# Mutating a nanobody against a PIN domain-containing protein

The starting design is a nanobody whose three binding loops, CDR1 to CDR3, rest on a mostly helical face of a PIN domain-containing protein from the Bacteroidota/Chlorobiota group.

Target: MTVLLDTNVLIDAAVVSRSYHGTAVRLIAAAERDTIDGLVAPTSIATCWYVAHEREDTDPRPLFDLLADVMRLAPMGRSPLRKALQNPGTDDFEDSYLAAAGTSASASAIATRNESDFVSTTLTPYHPLDLVEMLDE

Starting nanobody: QLQLVESGGGLVQAGGSMRLSCAASGTISNIIMGWHRQAPGKQRELVAKILGRLAYYDDSVKGRFTISRDNTKNTVYLQMNSLKVEDTAVYYCAAEGPPGNEPAYWGQGTQVTVSS

Numbering runs sequentially along each chain, without an antibody scheme. In CDR1, Asn30 hydrogen-bonds to target Arg33. CDR2 sets Leu51, Leu54 and Tyr56 around target Val25, while its Arg53 forms salt bridges with target Glu32 and Asp69. In CDR3, Pro99 and Asn101 make hydrogen bonds around target Gly22 and Thr23.

All structures and outcomes here are computed from models of the interface, not measured. Each design mutates the incumbent, the best nanobody so far.

1. What does L51Y/L54I/P99A do? Predicted affinity is lower. The binder's leucines originally share target Val25, and its proline touches target Leu129. The mutant cannot be placed reliably, so no single mutation can be blamed.

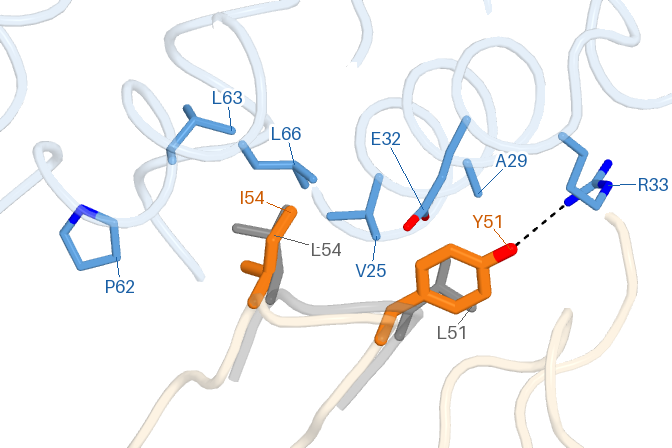
L51Y/L54I near target Val25, Ala29 and Leu66, with old side chains gray, new ones orange and target residues blue. These views use one predicted model apiece and draw its polar contacts as dashes; some don't hold up in repeat predictions, and the text doesn't count them.

2. How does N30T/G100A fare? It is predicted to weaken binding. Threonine may be too short to reproduce the hydrogen bond to target Arg33, and alanine may restrict CDR3, but the model is too uncertain to tell.

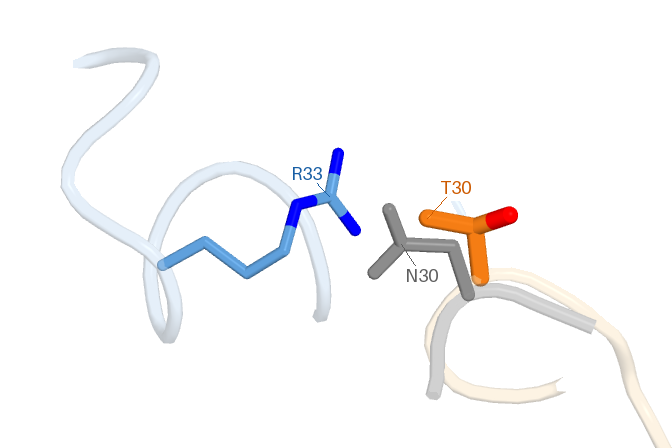
N30T beside target Arg33.

3. What follows from R53Y/L54F/Y56H? Predicted affinity drops, with no dependable binding geometry. Tyrosine cannot replace arginine's salt bridges to target Glu32 and Asp69, a plausible cost, though the other mutations also alter residues that cover target Val25.

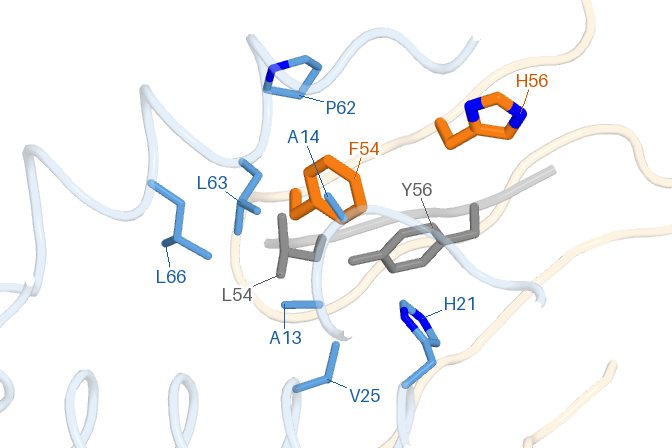
L54F/Y56H near target His21, Val25 and Leu63.

4. Does N30Y/P98G help? No, predicted affinity is lower. The mutations replace the binder's partner for target Arg33 and a proline that grazes target Arg26 and Asp136. Where the new residues sit is unresolved.

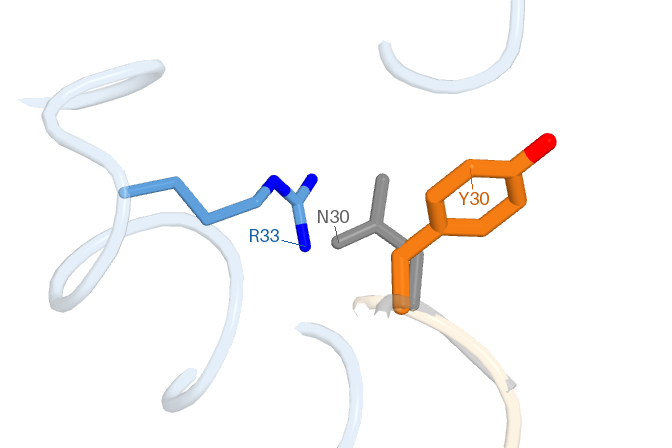
N30Y near target Arg33, overlaid on the incumbent's pose.

5. What about N30W alone? This design is predicted to bind more weakly. A bulky ring replaces the amide bonded to target Arg33, but without a trustworthy placement the cause stays open.

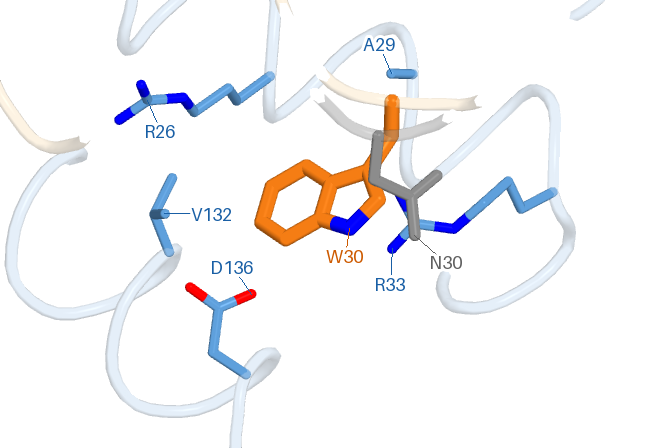
N30W near target Arg26, Ala29 and Arg33.

6. What does G97K bring? Predicted affinity is higher, making this the incumbent. Glycine has no steady contact, and lysine only brushes target Arg26, which hardly explains the gain. The effect may be indirect, since binder Arg53 adds packing and a backbone hydrogen bond to target Glu32.

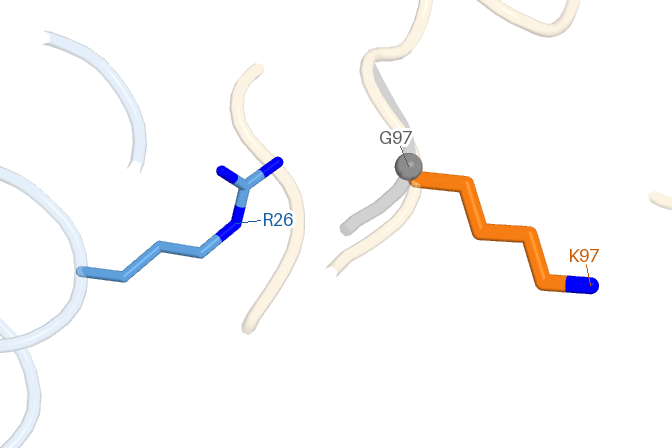
G97K beside target Arg26.

7. How does S29D/I32E/K97Q compare? Predicted affinity is much lower, and the complex is poorly defined. In the incumbent, binder Ile32 lies against target Gly22, Val25 and Arg26. Burying a carboxylate there may be costly, although the other mutations also make the binder more negative.

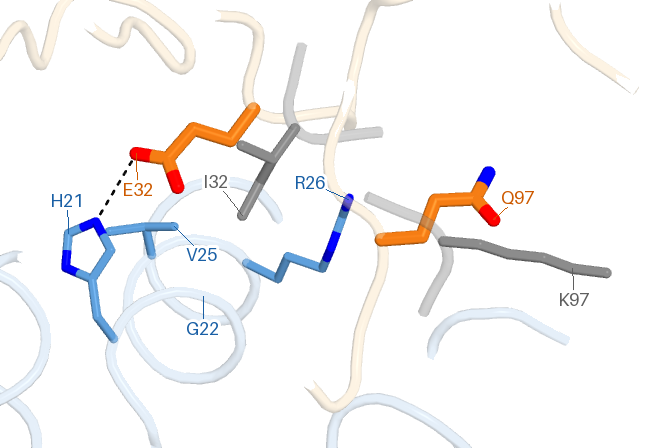
I32E/K97Q near target Gly22, Val25 and Arg26.

8. What happens with N101L? It is predicted to weaken binding greatly. Binder Asn101 hydrogen-bonds to the backbone of target Ser19 and to both backbone and side chain of target Thr23. Leucine's side chain cannot do this, a likely explanation even though its placement is uncertain.

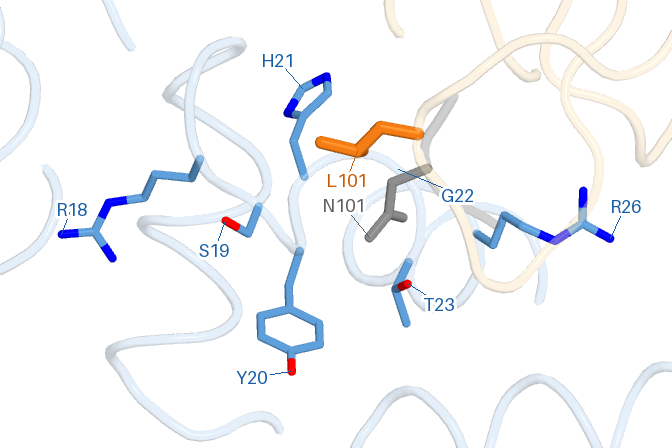
N101L near target Ser19, Tyr20 and Thr23.

9. Does A55T/Y56F help? Yes, predicted affinity rises, and both mutations are kept. Phenylalanine gives up tyrosine's hydrogen bond to the backbone of target Ala13 but still lies against target Val16, His21 and Val25, suggesting that the ring matters more than the hydroxyl. Binder position 55 has no steady contact before or after, so the gain itself is unexplained.

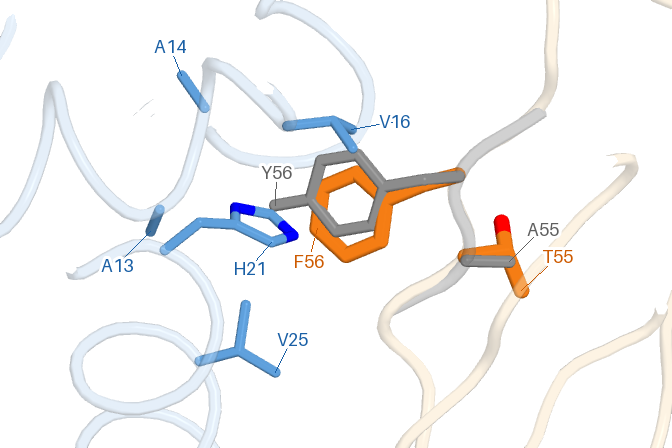
A55T/Y56F near target Ala13, Val16, His21 and Val25.

10. What comes of combining N30W/I32L/P98G? Predicted affinity is much higher, and all three carry forward. Binder Trp30 trades a hydrogen bond for packing on target Glu32 and Arg33, whose long side chains suit a flat ring. Binder Leu32 retains only target Gly22, while binder Gly98 replaces proline's packing on target Arg26 with backbone hydrogen bonds to Arg26 and Asp136. Given designs 4 and 5, the benefit seems to depend on the surrounding sequence.

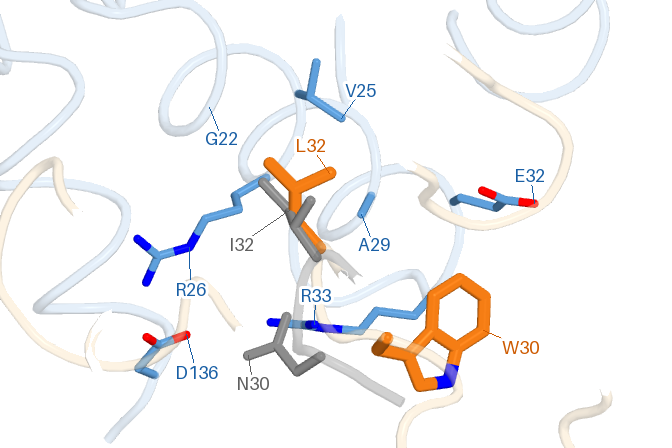
N30W/I32L near target Gly22, Glu32 and Arg33.

11. What is the effect of W30A? Predicted affinity falls sharply. Alanine loses the ring's contacts with target Glu32 and Arg33, and CDR3 lets go of target Glu133 and Asp136. This single mutation suggests that the tryptophan now anchors the interface.

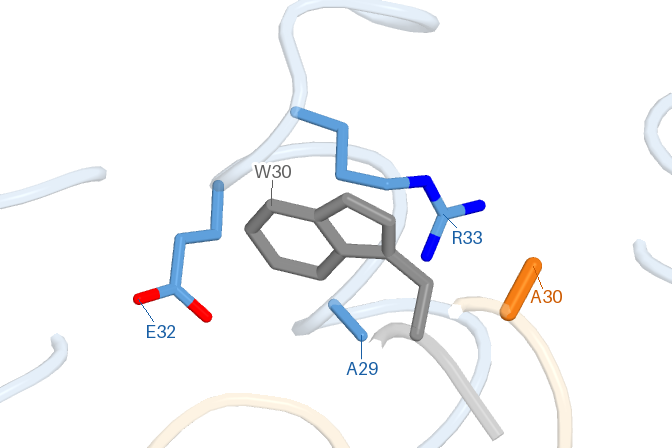
W30A near target Ala29, Glu32 and Arg33.

12. Does E96G make a difference? It is predicted to weaken binding substantially, leaving no reliable complex. Binder Glu96 only skims target Gly22 and Arg26, so contacts explain little. It may support the loop's shape or complement the arginine's charge.

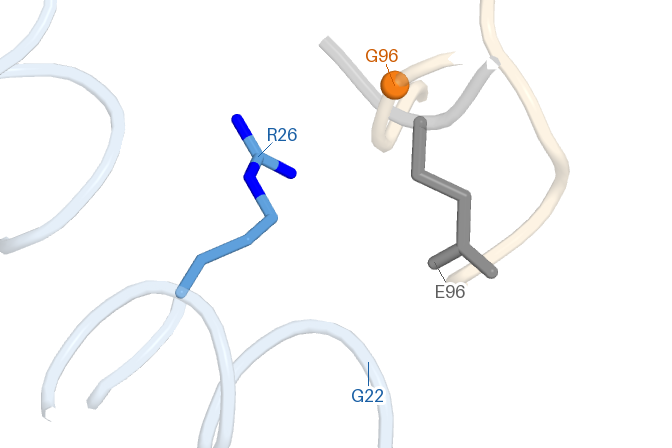
E96G near target Gly22 and Arg26, overlaid on the incumbent's pose.

13. How does L32W/L51Y do? Predicted affinity is far lower. Binder Leu32 sits on target Gly22, and binder Leu51 on target Val25 and Ala29. Two larger rings may crowd this helix, but their arrangement is unresolved.

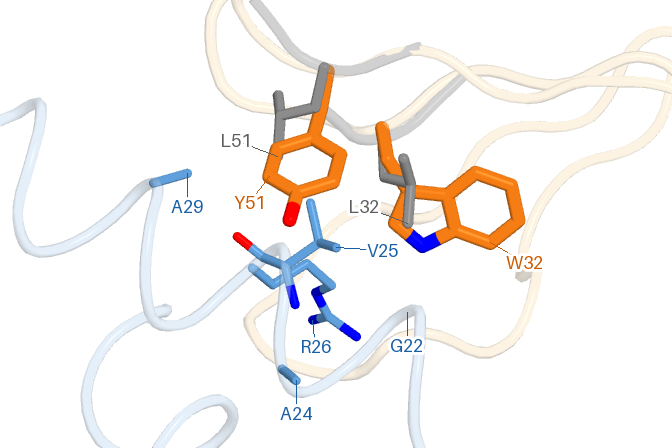
L32W/L51Y near target Gly22, Val25 and Ala29, overlaid on the incumbent's pose.

14. What does G52S change? It is predicted to strengthen binding and joins the incumbent. Where glycine has no lasting contact, serine hydrogen-bonds to target Glu32, a natural partner for a hydroxyl. Binder Arg53 also gains a hydrogen bond to the backbone of target Asp65.

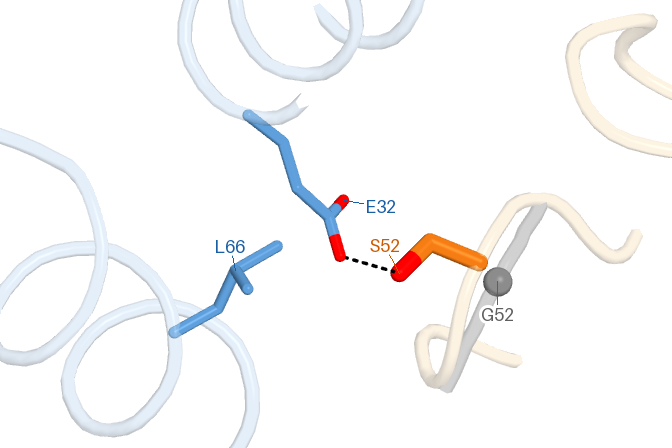
G52S near target Glu32 and Leu66.

15. Where does W30H/L32S/L51W lead? To much lower predicted affinity and a shifted pose. Binder Trp51 reaches target Ile28 and Leu66, but both smaller CDR1 residues disengage, and the hydrogen bonds to target Glu32 and Arg26 disappear. The new packing apparently cannot compensate.

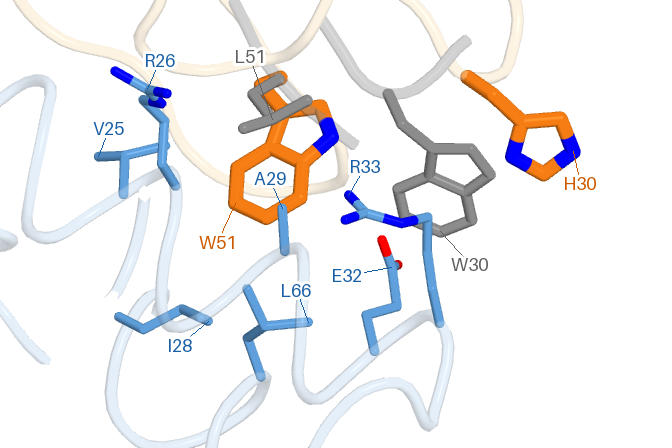
W30H/L51W near target Ile28, Ala29, Arg33 and Leu66.

16. What results from K49G/E96Y/N101E? A large loss of predicted affinity. Binder position 49 stops touching target His21, and position 101 exchanges its hydrogen bond to the backbone of target Ser19 for one to Thr23. Binder Tyr96 gains a backbone hydrogen bond to target Arg26, so new bonds alone guarantee little. The individual costs cannot be separated.

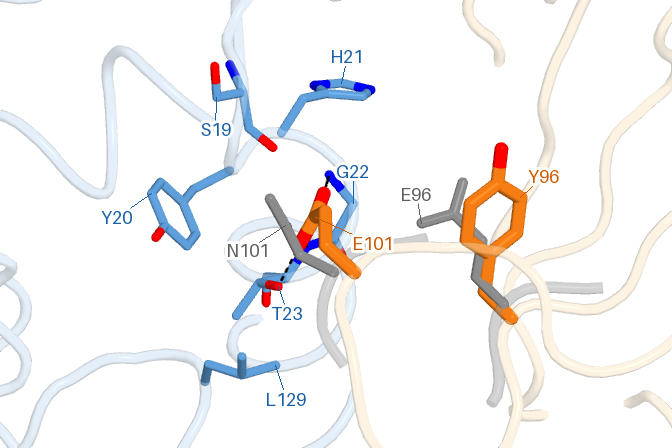
E96Y/N101E near target Ser19, Tyr20 and Thr23.

17. What if S52G/K97G restores two original glycines? Binding is predicted to be much weaker. The hydrogen bonds gained in design 14 vanish, which probably contributes. Binder position 97 only grazes the target either way, leaving lysine's role unclear.

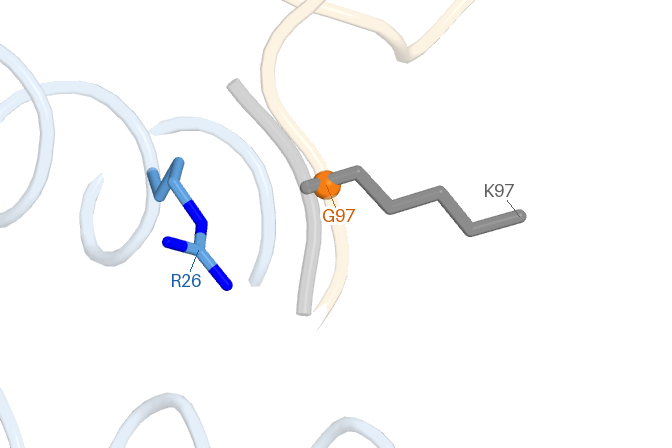
K97G beside target Arg26.

18. How does L51Y fare alone? Predicted affinity is about the same, so the incumbent stays. Tyrosine keeps contact with target Val25 and Ala29, trades Arg26 for Leu66, and hydrogen-bonds to target Glu32. Binder Ser52 loses its own bond to that glutamate, so gains and losses may cancel.

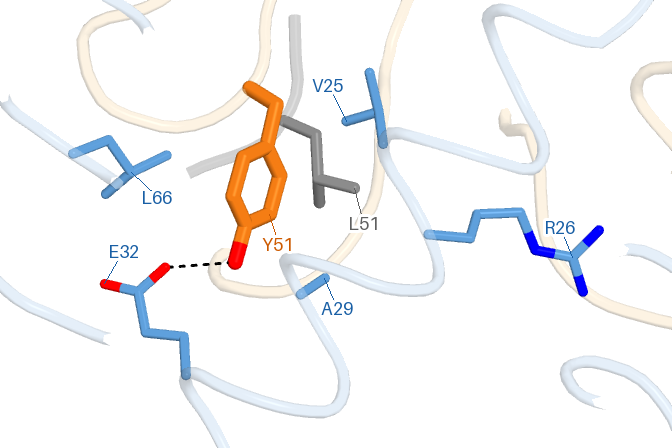
L51Y near target Val25, Ala29, Glu32 and Leu66.

The best overall is design 14, which carries N30W/I32L/G52S/A55T/Y56F/G97K/P98G and has much higher predicted affinity than the start.

Final nanobody: QLQLVESGGGLVQAGGSMRLSCAASGTISWILMGWHRQAPGKQRELVAKILSRLTFYDDSVKGRFTISRDNTKNTVYLQMNSLKVEDTAVYYCAAEKGPGNEPAYWGQGTQVTVSS

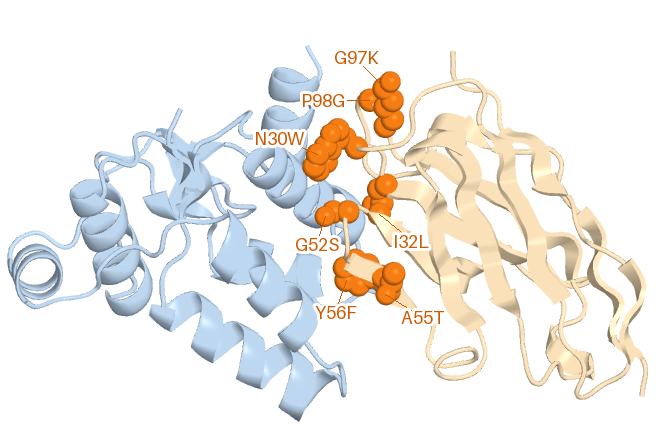
The final complex, with the target pale blue, the binder pale orange and side chains that differ from the start as orange spheres.

Against this target, the predictions favor nonpolar cover for the patch around Val25, Ala29, Leu63 and Leu66, supplied by binder Leu51, Leu54 and Phe56, with tyrosine tolerated at 51. The neighboring acidic residues suit a small hydrogen-bond donor at binder position 52 and arginine at 53. Tryptophan at binder position 30 is favored against target Glu32 and Arg33 in a binder that also has Leu32, Lys97 and Gly98, but not as a lone addition to the start.

In CDR3, the predictions favor asparagine at 101 for bonding to the target backbone, along with Glu96 and Lys97 despite their faint contacts. They argue against shrinking binder Trp30 or putting leucine at 101. Charged, very bulky or small polar residues at binder position 32 also look unfavorable, though that evidence comes only from combined mutations.